# Designing a minibinder against a DUF302 domain

The target is a DUF302 domain-containing protein from Alphaproteobacteria.

Target sequence: MRFLSAFFALFMISGVAMAEEWITRESPHAVKQTVDQLTAAIEGAGATVVAVVDHSAAAKKAGLELAPSTLVIFGNPKIGTPIMQDNIRAGLDLPIRVLVFEEGGKTMVGYLDPAVLQTRYGIKADNEAVKKMTGALMKLTDAAIK

Starting binder sequence: SMEESKKRTYKQIMGDLKFYYEKAKNAKTKEEKQKYKSVLEAKVVQGKYLLENGYPVTEQDKKELKELLKKVKELLKED

Computed backbone of the complex, before any changes:
Amino acid sequence: MRFLSAFFALFMISGVAMAEEWITRESPHAVKQTVDQLTAAIEGAGATVVAVVDHSAAAKKAGLELAPSTLVIFGNPKIGTPIMQDNIRAGLDLPIRVLVFEEGGKTMVGYLDPAVLQTRYGIKADNEAVKKMTGALMKLTDAAIK
Amino acid sequence: SMEESKKRTYKQIMGDLKFYYEKAKNAKTKEEKQKYKSVLEAKVVQGKYLLENGYPVTEQDKKELKELLKKVKELLKED
């Protein structure tokens, strides 16, 4: 029974382990410069930077150590609203958040793949907003790491 | 380096396309198939972006991505 259960669980895990929910990019720049380029690209594209959350600065104020990590929260109601119209609970994952962080001596840029919104919230097939969000994030993070 | 970053992104998006393609192709219900097709709709945007912006480093990678996107687009036409 234990052997059979472990064998079945391994099969299921291997199928899920091949799919990632994050899109991750490496930046050749430090976290600060990458964040500055990202926010400039966001504003240049006509979106709004809602907040910039510096996790390492917050850690320092609390007397703790954390490698550089900055969360950029930004949105465009013209994209986010149609998603929430299909499922109001999608507002838990909006506006978009991009994390710029140092890991293993490298600057990384990560965000939740908007395709995950399709599976979490059952966004309708004719709703173009997830595709628009997907394309925008590729362009914005390219600009951030340039 | 920028080439290393592009290879990482290419590998991830290619892997996702393959994964969701197989899930949609092998779906056992119409509802399950439609779910994975909806995910693939968004992933195709990423795949097209990779082609248009020089993410495939080698000609072999470029050919592989083009062929996968063709297969995905054909599957997306199925009911």

Every structure and every change in binding described here comes from computation, not from measurement.

## The faces of the binder's two helices

Trial 1 combines F19W and E41K in the starting design, which serves as the first template. On binder helix 1, F19 rests against target A19, and on helix 2, E41 forms a salt bridge with target K131. With the template as the baseline, the pair lowers predicted affinity.

The tryptophan covers target M18 and A19, and binder D16 and Y20 pick up contacts nearby, but the lysine only grazes target A125 and K131. The loss could come from the bulkier ring, the lysine or their combination. The template is unchanged.

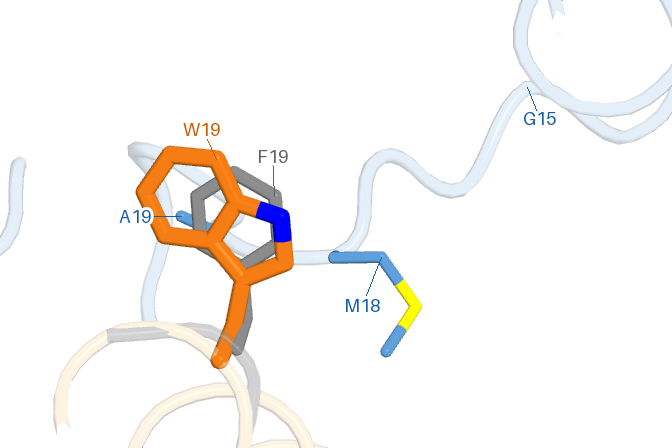
F19W near target G15, M18 and A19, with the old side chain in gray, the new one in orange and target residues in blue. Each close-up shows one of several predicted models, with close polar atoms joined by dashes; some don't hold up in repeat predictions, and the text doesn't count them.

Trial 2 is Q46S. Binder Q46, on helix 2, hydrogen-bonds to target D113 and packs against T134. If the serine is introduced, binding is predicted to go down.

S46 makes only faint contact with target T134 and M138. Serine can form hydrogen bonds, but it is probably too short to reach D113 from here. The template keeps its glutamine.

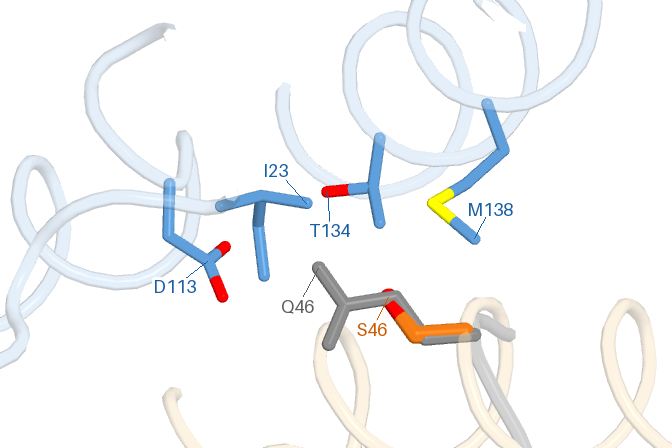
Q46S with target I23, D113, T134 and M138.

Trial 3, Q46A, replaces the same glutamine, the partner of target D113 and T134. For modelled binding, the mutation is harmful.

Like serine, alanine hardly reaches target T134 and M138. Since alanine suits helices well, the shared problem is likely the loss of glutamine's reach and polar tip. Q46 stays.

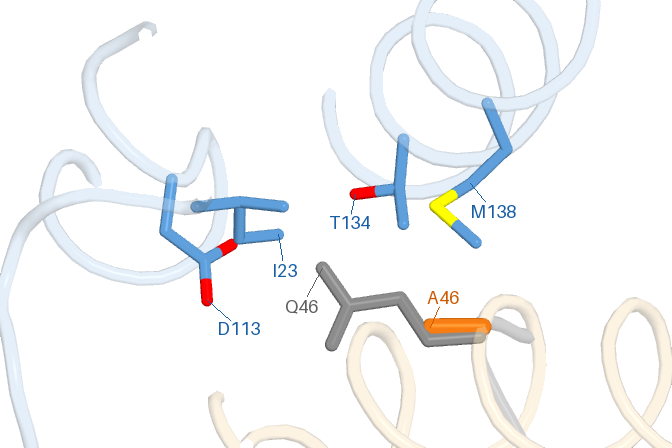
Q46A beside target I23, D113, T134 and M138.

Trial 4 is S38G, at a helix 2 position that only brushes target Q118 and A125. The mutation is expected to leave binding about as it is.

Glycine has the same marginal contacts, which suggests that the serine contributes little. With no clear gain, the mutation is not carried forward.

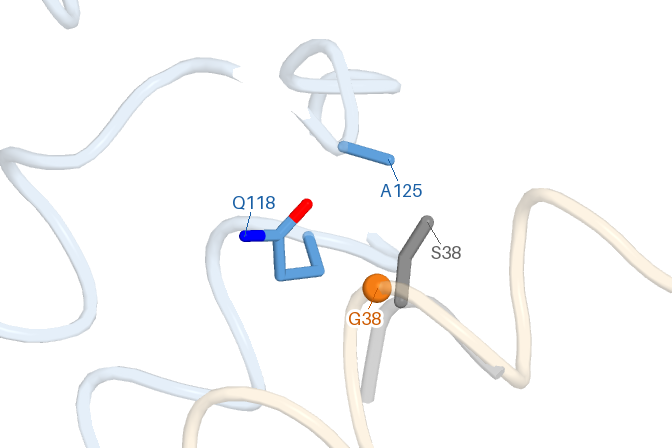
S38G near target Q118 and A125.

Trial 5, F19N, removes the binder ring that lies on target A19. Per the model, it probably leaves recognition of the target intact.

The asparagine finds no lasting partner on the target, so the ring's packing seems dispensable. A contact can appear in a structure without adding much to binding. The template is unchanged.

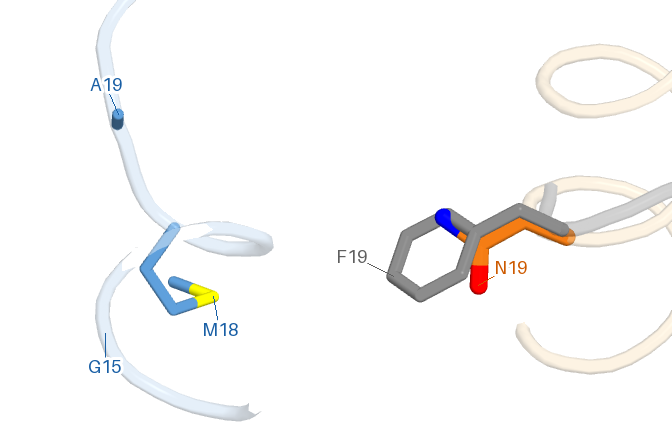
F19N with target G15, M18 and A19.

Trial 6 is A42K. Binder A42, on helix 2, packs against target A115. Compared with the template, the lysine produces looser binding in the prediction.

K42 packs against target V130 and K131 and hydrogen-bonds to Q118, as binder S38 now does too, while the salt bridge from binder E41 to target K131 disappears. The chain finds room, but its positive charge probably suits neither the nonpolar surface nor the neighboring K131. The mutation is dropped.

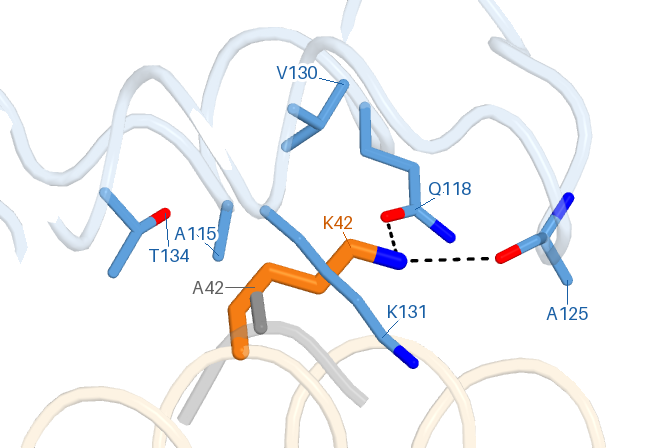
A42K among target A115, Q118, A125, V130, K131 and T134.

Trial 7 pairs F19L with K43S. Binder F19 touches target A19, while K43, on helix 2, forms a salt bridge with target D113. Measured against the template as baseline, the pair lowers computed affinity sharply.

The binder can no longer be placed reliably on the target, so there are no new contacts to interpret. Because position 19 tolerates asparagine, suspicion falls on the lost K43 salt bridge, although K43S is not tested alone. Neither mutation is kept.

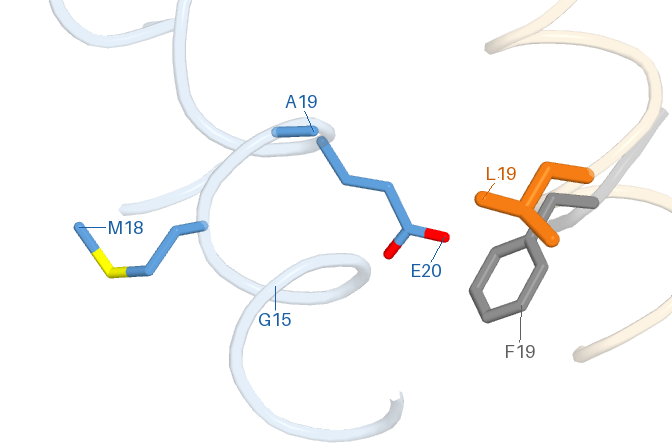
F19L near target G15, M18, A19 and E20.

Trial 8 is Q12G. On helix 1, binder Q12 hydrogen-bonds to the backbone of target W22 and T24 and packs against I23, all in one strand. If glycine takes its place, binding is expected to go down.

G12 only skims target E20, and new contacts from binder D16, F19 and Y20 do not compensate. Glycine leaves no side chain to lie against the strand and may also loosen the helix. The template retains Q12.

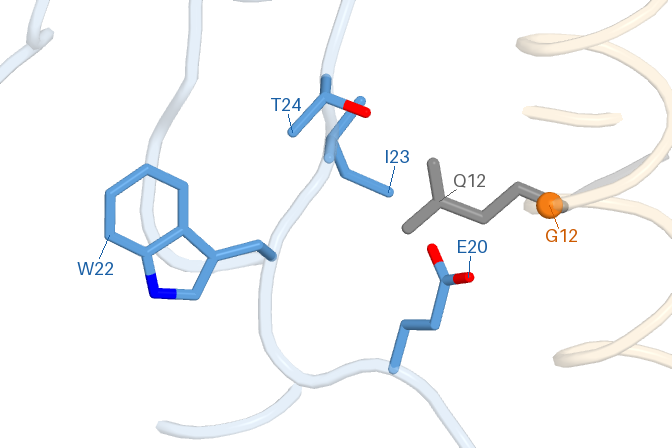
Q12G with target E20, W22, I23 and T24.

Trial 9 brings V39A and Y49Q together on helix 2. Binder V39 has only light contact with target A115, Q118 and T119, whereas Y49 packs against target M138, K139 and D142 and hydrogen-bonds to D142. For predicted binding, the pair is very harmful.

No dependable arrangement of the complex emerges. The tyrosine is the likelier cause, since glutamine cannot reproduce its broad ring, but a contribution from V39A cannot be excluded. Both are discarded.

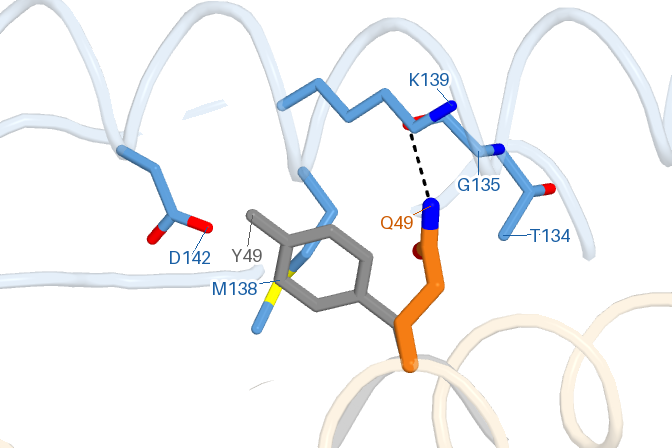
Y49Q beside target T134, G135, M138, K139 and D142.

Trial 10 combines F19K and A42I, replacing the binder residues that rest on target A19 and A115, respectively. The pair is expected to improve binding.

K19 forms a salt bridge with target E20. I42 keeps the A115 contact and adds target Q118, V130, K131 and T134, while binder M2 shifts from target P28 to K146. Isoleucine plausibly fills the space that lysine occupies in trial 6 without bringing a charge, though the credit cannot be divided between the two mutations. Both enter the template.

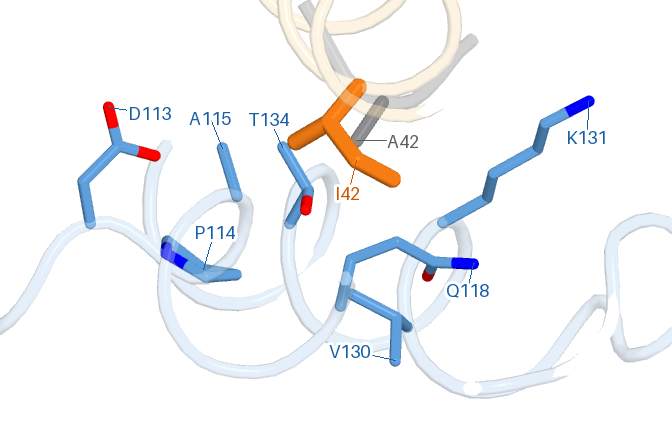
A42I among target D113, P114, A115, Q118, V130, K131 and T134.

## Around target K131 and the W22 to E26 strand

Trial 11 is E41R. In the new template, binder E41 both packs against target K131 and forms a salt bridge with it. Per the model, the charge reversal probably leaves recognition intact.

The arginine lies against target A125 instead, and binder Y55 gains packing on target R25. These contacts may offset the lost salt bridge, or the bridge may be worth little. Either way, this cautions against blaming trial 1 on charge reversal alone. E41 remains.

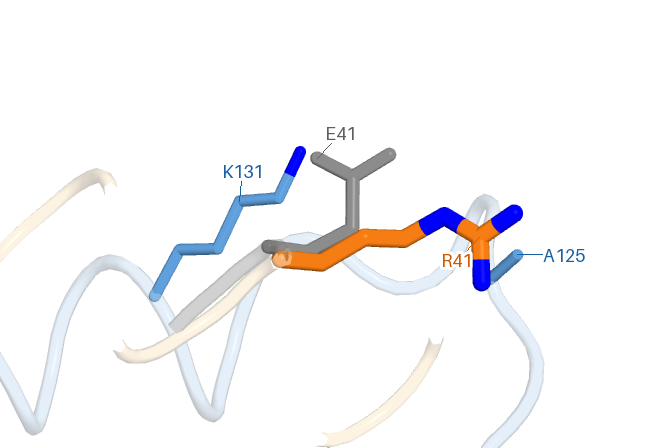
E41R with target A125 and K131.

Trial 12 makes R8I and Q12M on helix 1. Binder R8 forms a salt bridge with target E26 but also lies near the positive K106. Q12 hydrogen-bonds to the backbone of target W22 and packs against I23. Compared with the template, the pair produces roughly equivalent modelled binding.

I8 scarcely contacts target E26, M12 packs against I23 and T24, and binder Y55 again gains packing on target R25. Read alongside Q12G, this suggests that position 12 needs a side chain against the strand more than a polar one, although the two mutations could mask each other's effects. Neither is adopted.

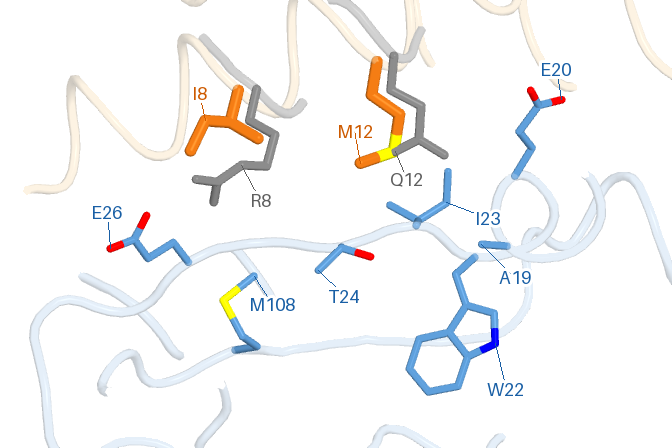
Q12M and R8I with target A19, E20, W22, I23, T24, E26 and M108.

## Around target D113 and T134

Trial 13, Q46W, returns to the binder glutamine that hydrogen-bonds to target D113 and packs against T134. With the template as the baseline, the mutation lowers predicted affinity.

The tryptophan packs against target I23, R25 and M138, but the D113 hydrogen bond is gone. Binder I42 also loses its contact with target Q118, and Y49 its contact with K139, so the ring may be nudging helix 2 aside. Small and large replacements all give up the bond to D113, which points to it as a common cause. Q46 stays.

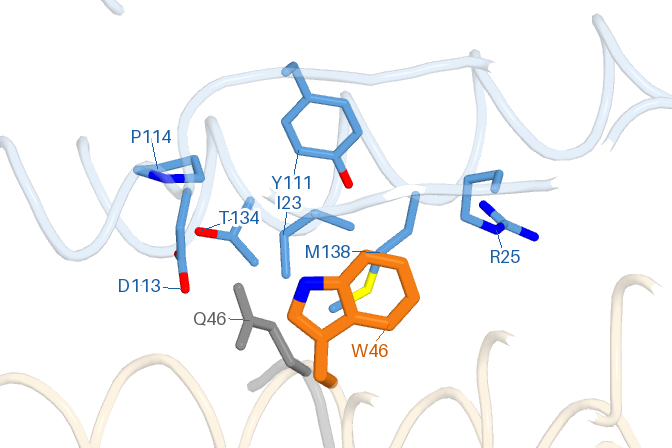
Q46W among target I23, R25, Y111, D113, P114, T134 and M138.

Trial 14 pairs V45Q with Y55L. Binder V45 packs against target K131 and T134, and Y55, in a binder loop, hydrogen-bonds to target R25 and D142. If both are applied, computed binding goes down.

Q45 retains the packing and adds a hydrogen bond to the backbone of target K131, but L55 makes no steady contact. Elsewhere, binder Q46 gains target M138, while the R8 salt bridge to target E26 and the I42 contact with target Q118 are lost. The missing tyrosine hydroxyl is a plausible cause, though the trial does not isolate it. The template is unchanged.

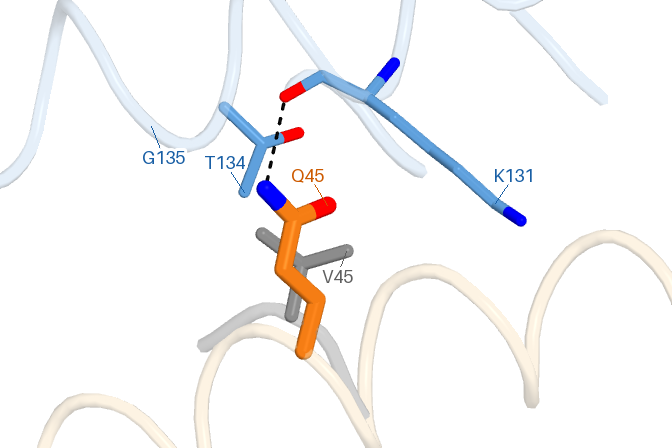
V45Q with target K131, T134 and G135.

## Along binder helix 1

Trial 15 is D16K. Binder D16 sits close to target E20 and D113, which share its negative charge. For predicted binding, the mutation is beneficial.

K16 hydrogen-bonds to the backbone of target E20 and W22 and packs against E20 and I23, while binder Q12 gives up its bond to target W22. The mutation probably relieves repulsion and also supplies a chain long enough to reach the strand. It joins the template.

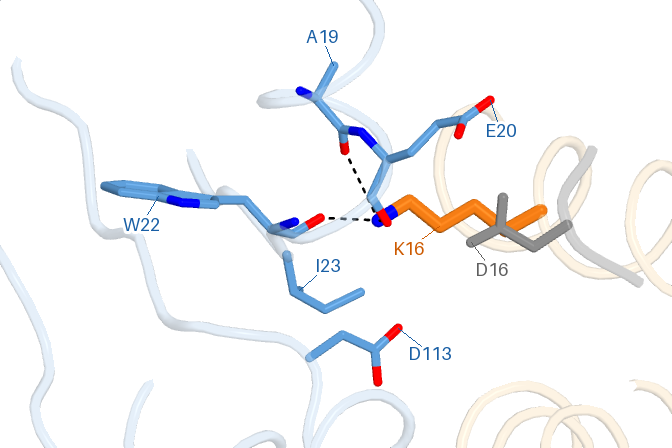
D16K near target A19, E20, W22, I23 and D113.

Trial 16 is M2L, at the start of helix 1, where binder M2 packs against target K146. The mutation is expected to improve binding.

L2 contacts both target I145 and K146. Binder S5 gains packing on target E26, Y20 a hydrogen bond to target E21, and Q46 packing on target M138, while K19 stops packing against target E20. The branched, less flexible leucine may seat this end of the helix more securely. It is carried forward.

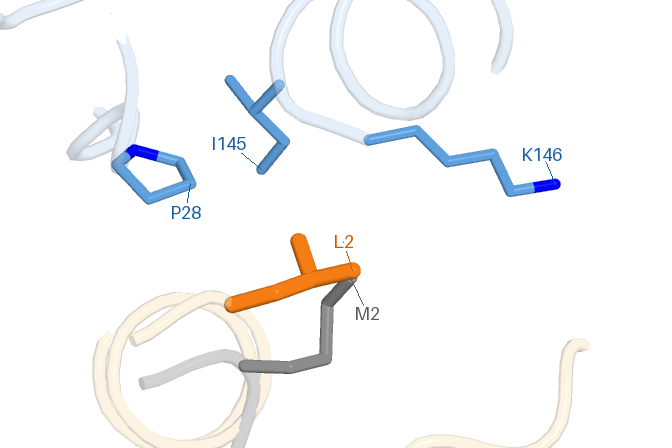
M2L with target P28, I145 and K146.

Trial 17 is T9E. Binder T9 hydrogen-bonds to target R25 and packs against it. Per the model, the mutation probably impairs recognition severely.

E9 does form a salt bridge with target R25, binder K6 forms another with target D142, and E41 gains packing on target K131. However, three helix 1 contacts disappear: L2 with target K146, Q12 with the T24 backbone, and K16 with I23. The longer, charged side chain may displace the helix, at a cost that the new salt bridges cannot repay. T9 is retained.

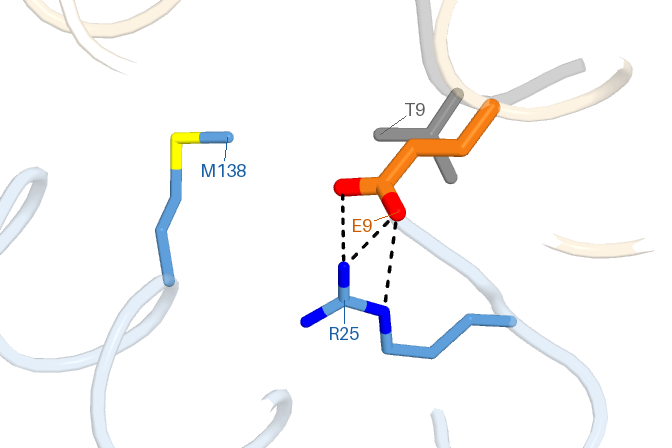
T9E beside target R25 and M138.

## What the target wants from a binder

The best design is the template from trial 16, carrying M2L, D16K, F19K and A42I. It is predicted to bind far better than the starting design, with a confidently modelled interface.

Final binder sequence: SLEESKKRTYKQIMGKLKKYYEKAKNAKTKEEKQKYKSVLEIKVVQGKYLLENGYPVTEQDKKELKELLKKVKELLKED

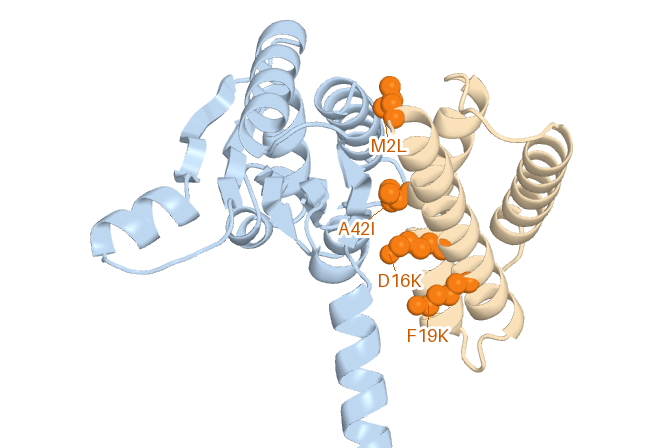
The whole final complex, with the target in pale blue, the binder in pale orange and the side chains that differ from the start as orange spheres.

On binder helix 1, the predictions favor leucine at position 2 against target I145 and K146, a compact threonine at 9 against R25, a substantial side chain at 12 along the strand, and lysine at 16 near the acidic E20 and D113.

On helix 2, they favor glutamine at position 46 for its bond to target D113. With less certainty, because the evidence comes from paired mutations, they favor isoleucine at 42 between target A115 and V130, lysine at 43 opposite D113, tyrosine at 49 over M138 to D142, and the loop tyrosine at 55 between R25 and D142. Binder positions 19, 38 and 41 each tolerate a change of chemistry.

The predictions argue against glutamate at binder position 9, glycine at 12, aspartate at 16, lysine at 42, and either small residues or tryptophan at 46. An added salt bridge or a larger ring is not favored when it disturbs the contacts that already seat the two helices.